Q: The target is a bacterial (2Fe-2S)-binding protein: MADFVEAIGLDRIPPGKGTTVTIANKSIALFNVDGQIYAIDDACPHAGSSLGWGKLDGKIVTCRTHGLKVNVTTGCMMTSPDLGVTSYPVQVINEIVRVEIP

The starting binder is a nanobody, numbered sequentially along its chain: EVQLVESGGGLVRAGGSLRLSCAASLRSSGLTIVAMGWFRQDPGKEREFVAAILTEDGSTSYPDSVKGRFTISKDNARNAVYLQMNNLKPEDTAVYYCAVRIRVGGRVFRDPYWGQGTQVTVSS

Modelled complex:
Amino acid sequence: MADFVEAIGLDRIPPGKGTTVTIANKSIALFNVDGQIYAIDDACPHAGSSLGWGKLDGKIVTCRTHGLKVNVTTGCMMTSPDLGVTSYPVQVINEIVRVEIP
Amino acid sequence: EVQLVESGGGLVRAGGSLRLSCAASLRSSGLTIVAMGWFRQDPGKEREFVAAILTEDGSTSYPDSVKGRFTISKDNARNAVYLQMNNLKPEDTAVYYCAVRIRVGGRVFRDPYWGQGTQVTVSS
């Protein structure tokens, strides 16, 4: 049974920004893209650097360590779609961001 | 449930062409394909990325080893992806695998679904 777990207040993720939270023993990167919140695994696939603190441009976050680009809506890498991260369902209820963790 | 069926492999002389096809069958509602691609593998070696196409904007990606010779394309109506391989070289000999990444219930899983593979052999 998958449950939505409370992650962070919506006001903590301004549009065009991302952050990292730890919920259910997982590091999750959260991004606000034009008012829509997306959630992906926080660890960059190559070196494990935090994606939540990467450079967000539209739907694309760039890992600050190696410059890899990830589409935050799908978890797909822009240069190698065989590698990527999991993308998780998100709900925003009463201005609280919740993420579905299995 | 996703089933992938590759076809189009075979034996061809160097300099020749082949066109690979992969048809995806989505057996459940609520599934969408977000990325499709081709990989290849020789026995005893790691699987090598060959080409990918993103469903959202149709953007493509290729490694330098095939760039300019291989072209990936898709047919969204058929959930199919194709690989046009031109100017084939003996080094292109491998089993070619189709792969798709899917969205299920809002979640996109890290690992793709894989086809069974189709053999491509390029003789001198």
């Amino acid at each position: 049974m998958a449950d939505f777990v409370e992650a962070i207040g919506l006001d903590r993720i301004p549009p065009g920004k991302g952050t990292t939270v730890t919920i259910a023993n997982k590091s999750i990167a959260l991004f606000n893209v034009d008012g829509q919140i997306y959630a992906i695994d926080d660890a960059c696939p190559h070196a494990g650097s935090s994606l939540g603190w990467g450079k967000l441009d539209g739907k694309i976050v760039t890992c600050r360590t190696h410059g890899l680009k990830v589409n935050v809506t799908t978890g797909c890498m822009m240069t190698s779609p065989d590698l990527g991260v999991t993308s998780y369902p998100v709900q925003v209820i009463n201005e609280i961001v919740r993420v579905e963790i299995p | 449930e996703v089933q992938l069926v590759e076809s189009g492999g075979g034996l061809v002389r160097a300099g020749g062409s082949l066109r690979l096809s992969c048809a995806a069958s989505l057996r459940s509602s609520g599934l969408t394909i977000v990325a499709m691609g081709w990989f290849r593998q020789d026995p005893g070696k790691e699987r090598e990325f060959v080409a990918a196409i993103l469903t959202e904007d149709g953007s493509t990606s290729y490694p330098d080893s095939v760039k300019g010779r291989f072209t990936i394309s898709k047919d969204n109506a058929r959930n199919a992806v194709y690989l046009q391989m031109n100017n084939l070289k003996p080094e292109d000999t491998a089993v070619y695998y189709c792969a798709v990444r899917i969205r299920v219930g809002g979640r996109v899983f890290r690992d793709p679904y894989w086809g069974q593979g189709t053999q491509v052999t390029v003789s001198s």

A: The structures and all effects on binding are computed rather than measured, with each outcome reflecting how a prediction rates the interface.

Q: What happens to the nanobody with alanine in place of Ser61 and tryptophan in place of Arg101? Ser61, in CDR2, grazes the target's Met78 and Thr79. Arg101, in CDR3, hydrogen-bonds to the target backbone at Gly75 and Val85 and rests against Cys76.

A: Predicted binding is reduced, so the starting design remains the running best. No reliable pose emerges. Tryptophan cannot reproduce arginine's fan of hydrogen-bond donors, a plausible cause, though the alanine may contribute.

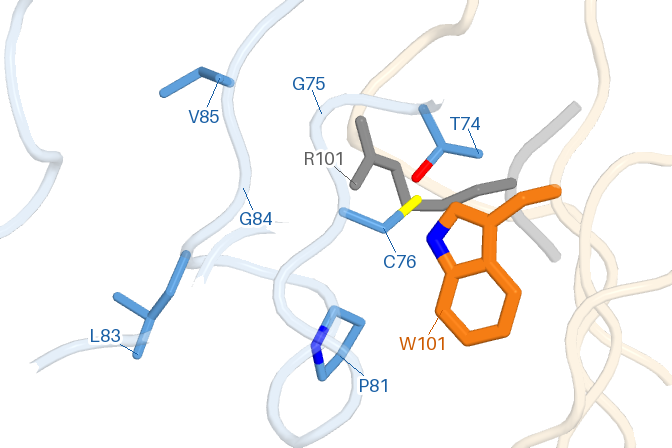
Tryptophan in place of Arg101 near the target's Gly75, Cys76 and Val85, with the old side chain gray, the new one orange and target residues blue. Each close-up shows one of several predicted models, with close polar atoms joined by dashes; the text goes by what most predictions agree on, which may be fewer bonds.

Q: What about histidine in place of Gly106 and glutamine in place of Arg110, both in CDR3? The glycine brushes the target's Ser87, Tyr88 and Pro89, and the arginine lies against its Val85.

A: This pair reduces predicted binding and leaves the nanobody's placement uncertain. Histidine may crowd a close approach, or the shorter glutamine may cover Val85 less well.

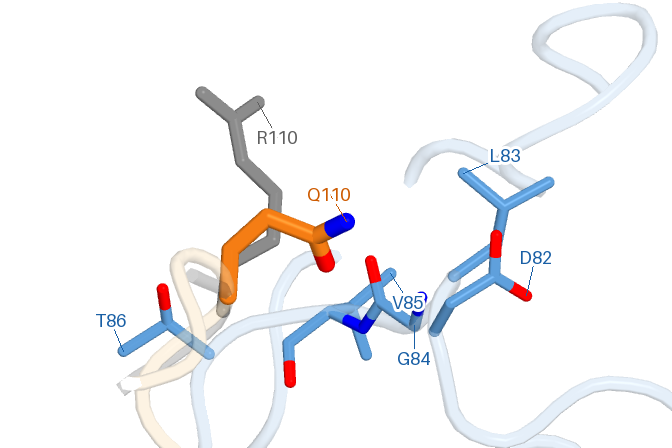
Glutamine in place of Arg110, overlaid on the earlier pose near the target's Val85 and Thr86.

Q: Take threonine in place of Leu31 and asparagine in place of Gly105. Leu31, in CDR1, has no stable target contact, while Gly105, in CDR3, skims the target's Pro89.

A: Predicted binding is improved, and this becomes the running best. Thr31 stays clear of the target, Asn105 still only skims Pro89, and the nanobody's Arg107 loses its salt bridge to the target's Glu100. These contacts do not explain the gain.

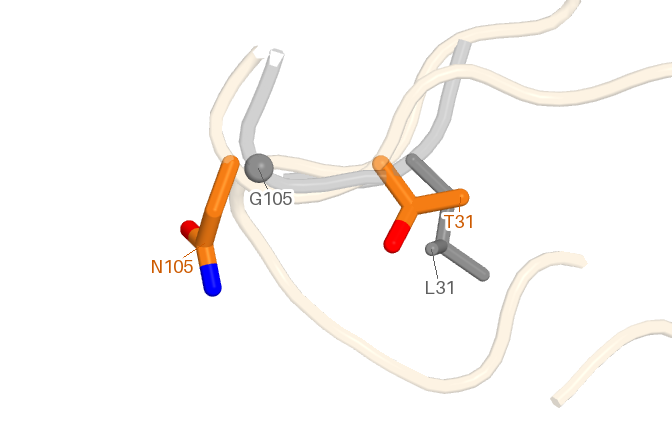
Asparagine in place of Gly105 and threonine in place of Leu31, with no target residue close enough to draw.

Q: How does that design fare with serine in place of Gly30 and proline in place of Phe109? Neither old residue keeps a contact with the target.

A: It has improved predicted binding and takes over as the running best. Ser30 makes no lasting contact, and Pro109 just reaches the target's Thr86. The nanobody's Phe49 and Leu54 leave the target's Ser80 and Cys76, respectively. Both changes restrict backbone freedom and might steady their loops, but the contacts offer little explanation.

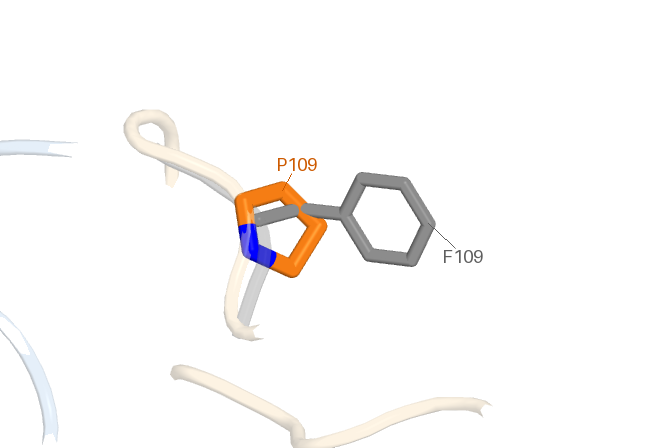
Proline in place of Phe109, with no target residue near enough to show.

Q: Consider isoleucine in place of Val34 and threonine in place of Val108. Both valines touch the target's Thr74. Val108 also sits against the target's Ser87, and their backbones are hydrogen-bonded.

A: Predicted binding is sharply reduced, with no dependable pose. The valines seem to form a small nonpolar patch on Thr74, which extra bulk at 34 or a hydroxyl at 108 could disturb.

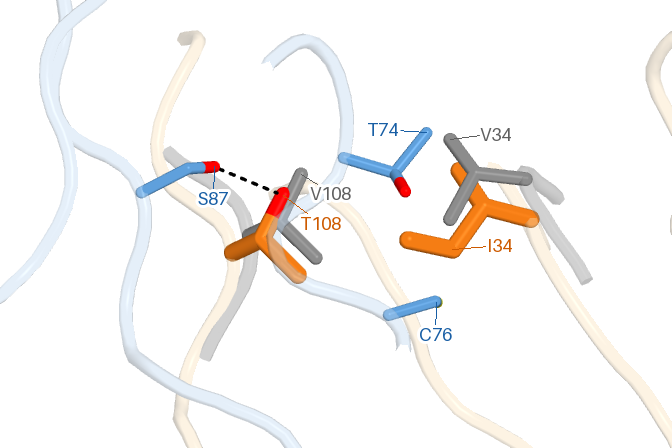
Threonine in place of Val108 and isoleucine in place of Val34, beside the target's Thr74, Cys76 and Ser87.

Q: And tyrosine in place of Glu56, with phenylalanine in place of Val108? Glu56, in CDR2, forms a salt bridge with the target's Lys59, and Val108 meets Thr74 and Ser87.

A: The result is greatly reduced predicted binding and an unsettled pose. Tyrosine removes the charge facing Lys59, and a phenyl ring may be too large for the space at 108. Either could be responsible.

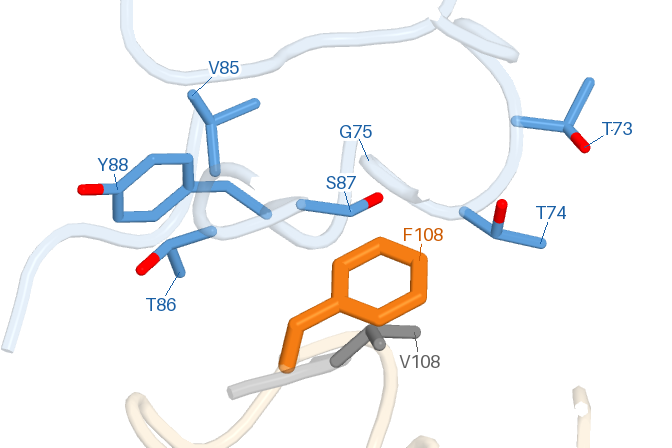
Phenylalanine in place of Val108, overlaid on the earlier pose near the target's Thr74 and Ser87.

Q: What comes of phenylalanine in place of Arg101 and tyrosine in place of Asn105? In the running best, Arg101 leans on the target's Cys76, and Asn105 lightly touches its Pro89 and Glu100.

A: Predicted binding is strongly reduced, and the complex cannot be placed with confidence. As with tryptophan, a rigid ring may be a poor substitute for a flexible, charged side chain at 101, although the tyrosine's share is unknown.

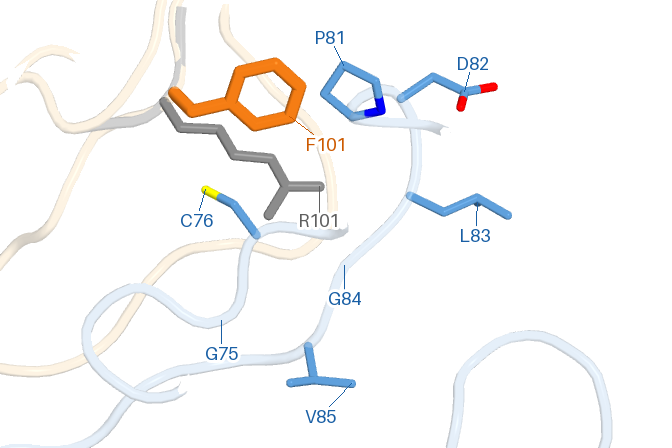
Phenylalanine in place of Arg101, overlaid on the earlier pose among the target's Gly75, Cys76 and Val85.

Q: Suppose the design has glycine in place of Val34 and lysine in place of Arg107. Val34 contacts the target's Thr74, and Arg107 lies across its Thr86, Pro89 and Pro102.

A: Here predicted binding is much reduced, without a trustworthy pose. Glycine offers Thr74 no side chain. Lysine keeps the charge but lacks the flat guanidinium group, which may suit a surface of prolines.

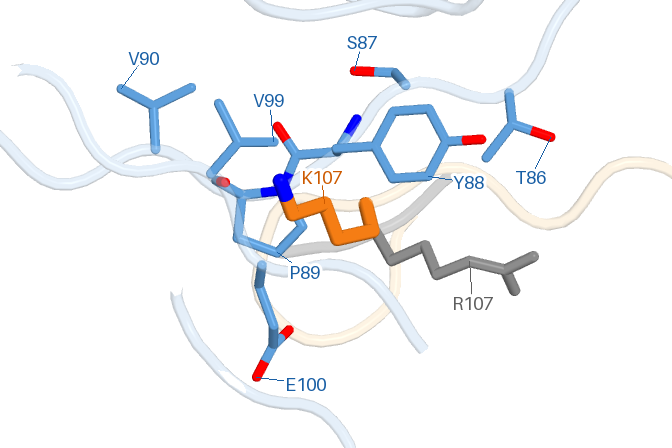
Lysine in place of Arg107, overlaid on the earlier pose near the target's Thr86, Pro89 and Glu100.

Q: What about leucine in place of Gly106 and threonine in place of Val108? The glycine skirts the target's Ser87 to Pro89, and the valine adjoins Thr74 and Ser87.

A: Predicted binding is reduced. Leu106 settles against Pro89, while Thr108 keeps the backbone bond to Ser87 and adds another hydrogen bond to it, but no longer packs with Thr74. Further off, the nanobody's Ala52 leaves the target's Pro81, and its Phe39 shifts from Asp82 to Leu83. The new contacts apparently do not repay the lost packing.

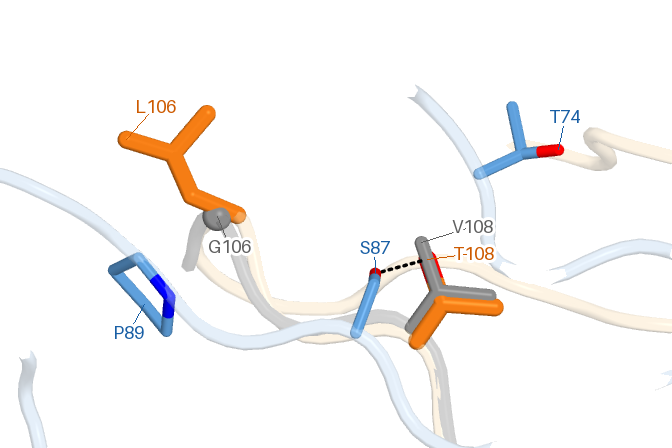
Threonine in place of Val108 and leucine in place of Gly106, with the target's Thr74, Ser87 and Pro89.

Q: How about serine in place of Thr32 and isoleucine in place of Val108? Thr32 has no persistent target contact, and Val108 has its packing and backbone bond at Thr74 and Ser87.

A: Predicted binding is greatly improved, making this the running best. Ser32 stays off the target, and Ile108 keeps the valine's contacts. Elsewhere, the nanobody's Ala35 meets the target's Pro81, the Gly37 backbone hydrogen-bonds to Asp82, and Phe39 reaches Leu83, while Arg103 loses its bond to the target's Thr73 backbone. Isoleucine may fill the space better while staying nonpolar and branched, but the serine could also be reshaping CDR1.

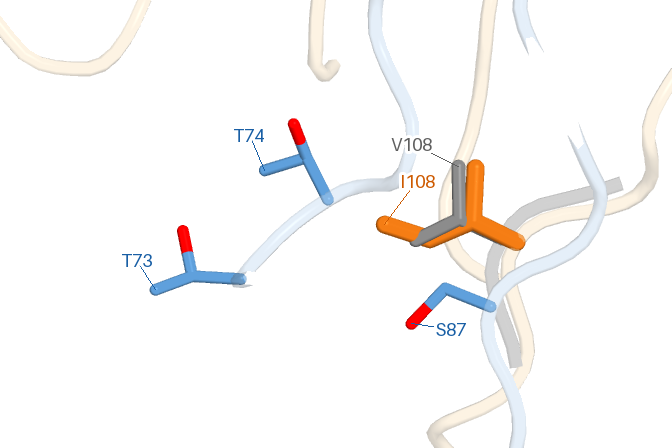
Isoleucine in place of Val108, next to the target's Thr73, Thr74 and Ser87.

Q: From there, what follows with serine in place of Gly37 and proline in place of Ser61? Gly37 has that backbone bond to Asp82, and Ser61 grazes the target's Met78, Thr79 and Pro81.

A: There is a large reduction in predicted binding. Ser37 does hydrogen-bond to Asp82, and Pro61 rests on Pro81. However, Ala35 loses Pro81, Phe39 loses Leu83, and Arg101 drops a bond to the target's Thr74 backbone. The new side chains may unseat this target loop.

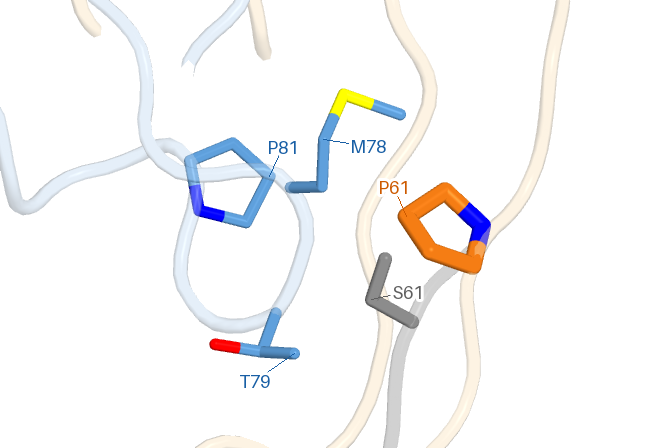
Proline in place of Ser61, facing the target's Met78, Thr79 and Pro81.

Q: What about histidine in place of Gly37 and threonine in place of Arg101? Gly37 bonds to Asp82. Arg101 now hydrogen-bonds to the target backbone at Thr74, Gly75 and Val85, and lies against Cys76 and Asp82.

A: Predicted binding is heavily reduced, and no convincing pose forms. Threonine is probably too short to span those backbone groups, and histidine may crowd Asp82.

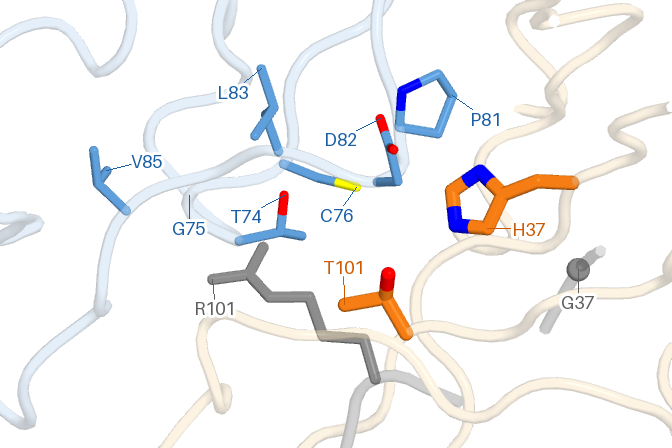
Threonine in place of Arg101 and histidine in place of Gly37, around the target's Thr74, Gly75, Asp82 and Val85.

Q: And tyrosine in place of Met36, with asparagine in place of Arg101? Met36 has only a glancing contact with the target's Asp82, whereas Arg101 makes the backbone bonds just described.

A: Again predicted binding is far reduced and the pose is uncertain. Asparagine can donate hydrogen bonds but lacks arginine's reach and charge. The bulky tyrosine could also disturb the nanobody's own packing.

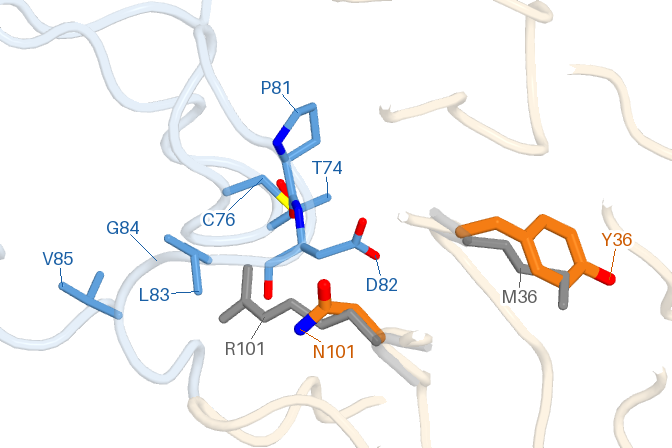
Asparagine in place of Arg101 and tyrosine in place of Met36, overlaid on the earlier pose near the target's Thr74, Asp82 and Val85.

Q: Take valine in place of Met36 and methionine in place of Val100. Both old residues just brush the target's Asp82.

A: They give markedly reduced predicted binding. Val36 grazes the target's Pro81, and Met100 holds no contact. Phe39 and Arg101 pick up Pro81, but Ala35 loses it, and the Gly37 bond to Asp82 and the Phe39 contact with Leu83 disappear. The old residues may matter by positioning their neighbors.

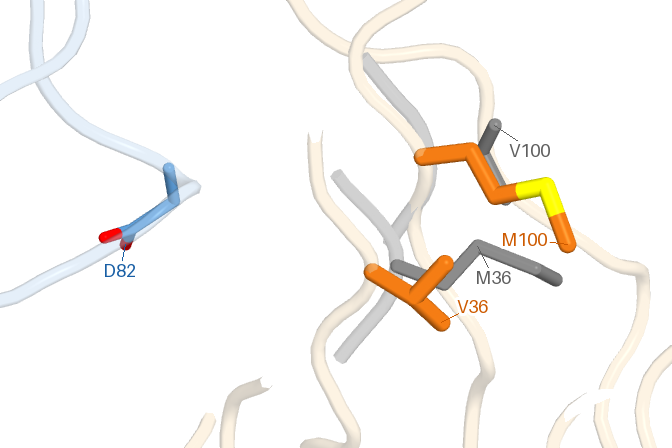
Valine in place of Met36 and methionine in place of Val100, near the target's Asp82.

Q: What happens with glycine in place of Ala35 and valine in place of Ile108? Ala35 touches the target's Pro81, and Ile108 sits against Thr74 and Ser87.

A: Predicted binding is substantially reduced. Val108 keeps the same partners, but Gly35 loses Pro81. The nanobody's Leu54 moves from Pro81 to Met78, and its Gly37 and Ala99 let go of Asp82, though Arg103 regains Thr73. Each change removes just one carbon, suggesting that a close fit matters at one or both sites.

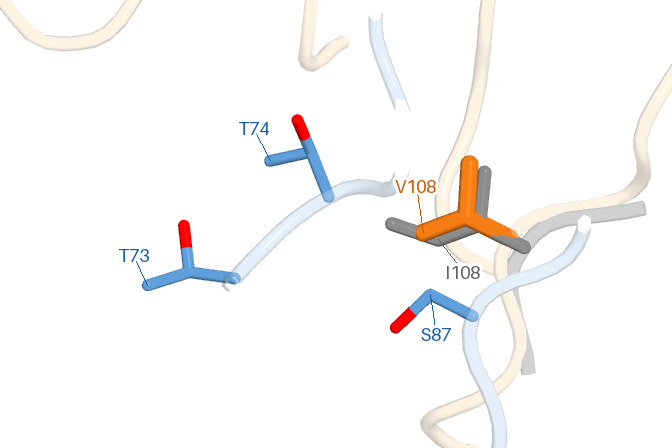
Valine in place of Ile108, beside the target's Thr73, Thr74 and Ser87.

Q: How about alanine in place of Gly106 and threonine in place of Ile108? The glycine skims the target's Ser87 to Pro89, and the isoleucine meets Thr74 and Ser87.

A: The design shows greatly reduced predicted binding. Ala106 contacts Pro89, and Thr108 keeps Thr74 and adds hydrogen bonds to Ser87. Yet Leu54, Gly37 and Phe39 lose the target's Pro81, Asp82 and Leu83, respectively. Extra polar bonds at 108 seem not to make up for nonpolar bulk, though losing the glycine's flexibility could also be the cause.

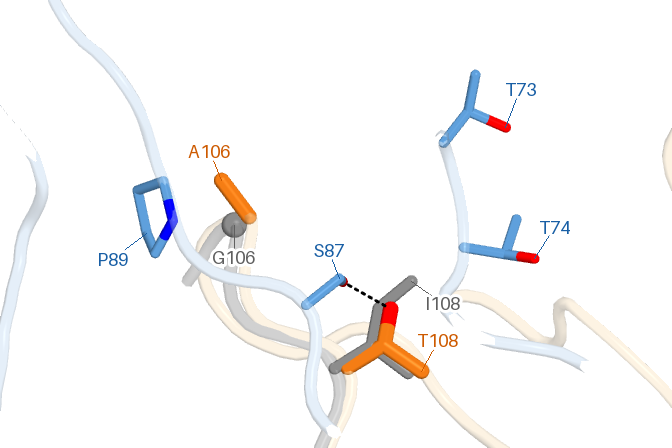
Threonine in place of Ile108 and alanine in place of Gly106, with the target's Thr74, Ser87 and Pro89.

Q: And phenylalanine in place of Glu56, with proline in place of Gly106? Glu56 pairs with the target's Lys59, and Gly106 passes close to its Ser87, Tyr88 and Pro89.

A: Predicted binding is severely reduced, with no credible pose. Phenylalanine cannot form the salt bridge, and proline may deny CDR3 a backbone shape that glycine allows.

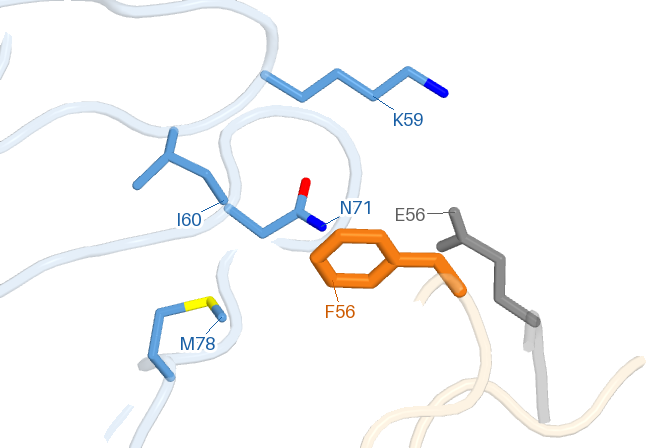
Phenylalanine in place of Glu56, near the target's Lys59, Asn71 and Met78.

Q: Which design is best overall?

A: It is the one carrying Ser30, Thr31, Ser32, Asn105, Ile108 and Pro109. Its predicted binding is greatly improved over the start, and its modelled interface is moderately confident.

Its sequence is: EVQLVESGGGLVRAGGSLRLSCAASLRSSSTSIVAMGWFRQDPGKEREFVAAILTEDGSTSYPDSVKGRFTISKDNARNAVYLQMNNLKPEDTAVYYCAVRIRVNGRIPRDPYWGQGTQVTVSS

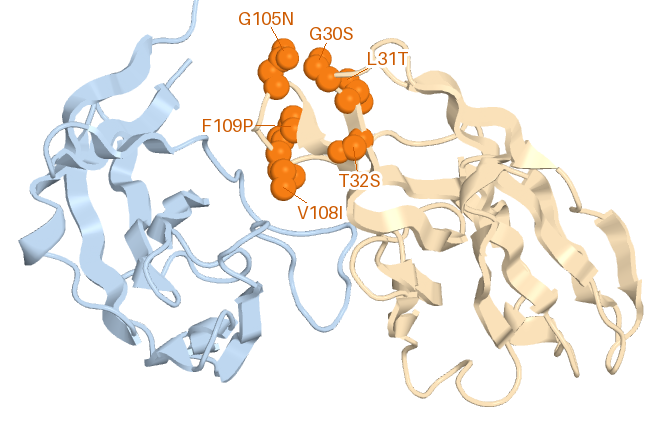
The whole final complex, with the target pale blue, the nanobody pale orange and side chains that differ from the start as orange spheres.

Q: What does this target want from a binder?

A: Since the changes all come in pairs, the preference at any one position is an inference. In CDR3, the predictions favor arginine at 101, long enough to hydrogen-bond to the target backbone at Thr74, Gly75 and Val85. They favor a branched nonpolar residue at 108, preferably isoleucine, against the target's Thr74 and Ser87. Around it, they favor glycine at 106 and arginines at 107 and 110, covering the target's Val85, Thr86 and Pro89.

Elsewhere, they favor the nanobody's Val34 against Thr74 and its acidic Glu56 opposite Lys59. The target's loop from Pro81 to Leu83 appears to want a close fit from small Ala35 and Gly37 and nonpolar Phe39 and Leu54, supported by Met36 and Val100.

The predictions disfavor designs with rings or short side chains at 101, threonine or phenylalanine at 108, aromatics at 56, or added side chains at 37 and 106. A new hydrogen bond seems a poor trade when it comes with a looser hold on the target's Pro81 to Leu83.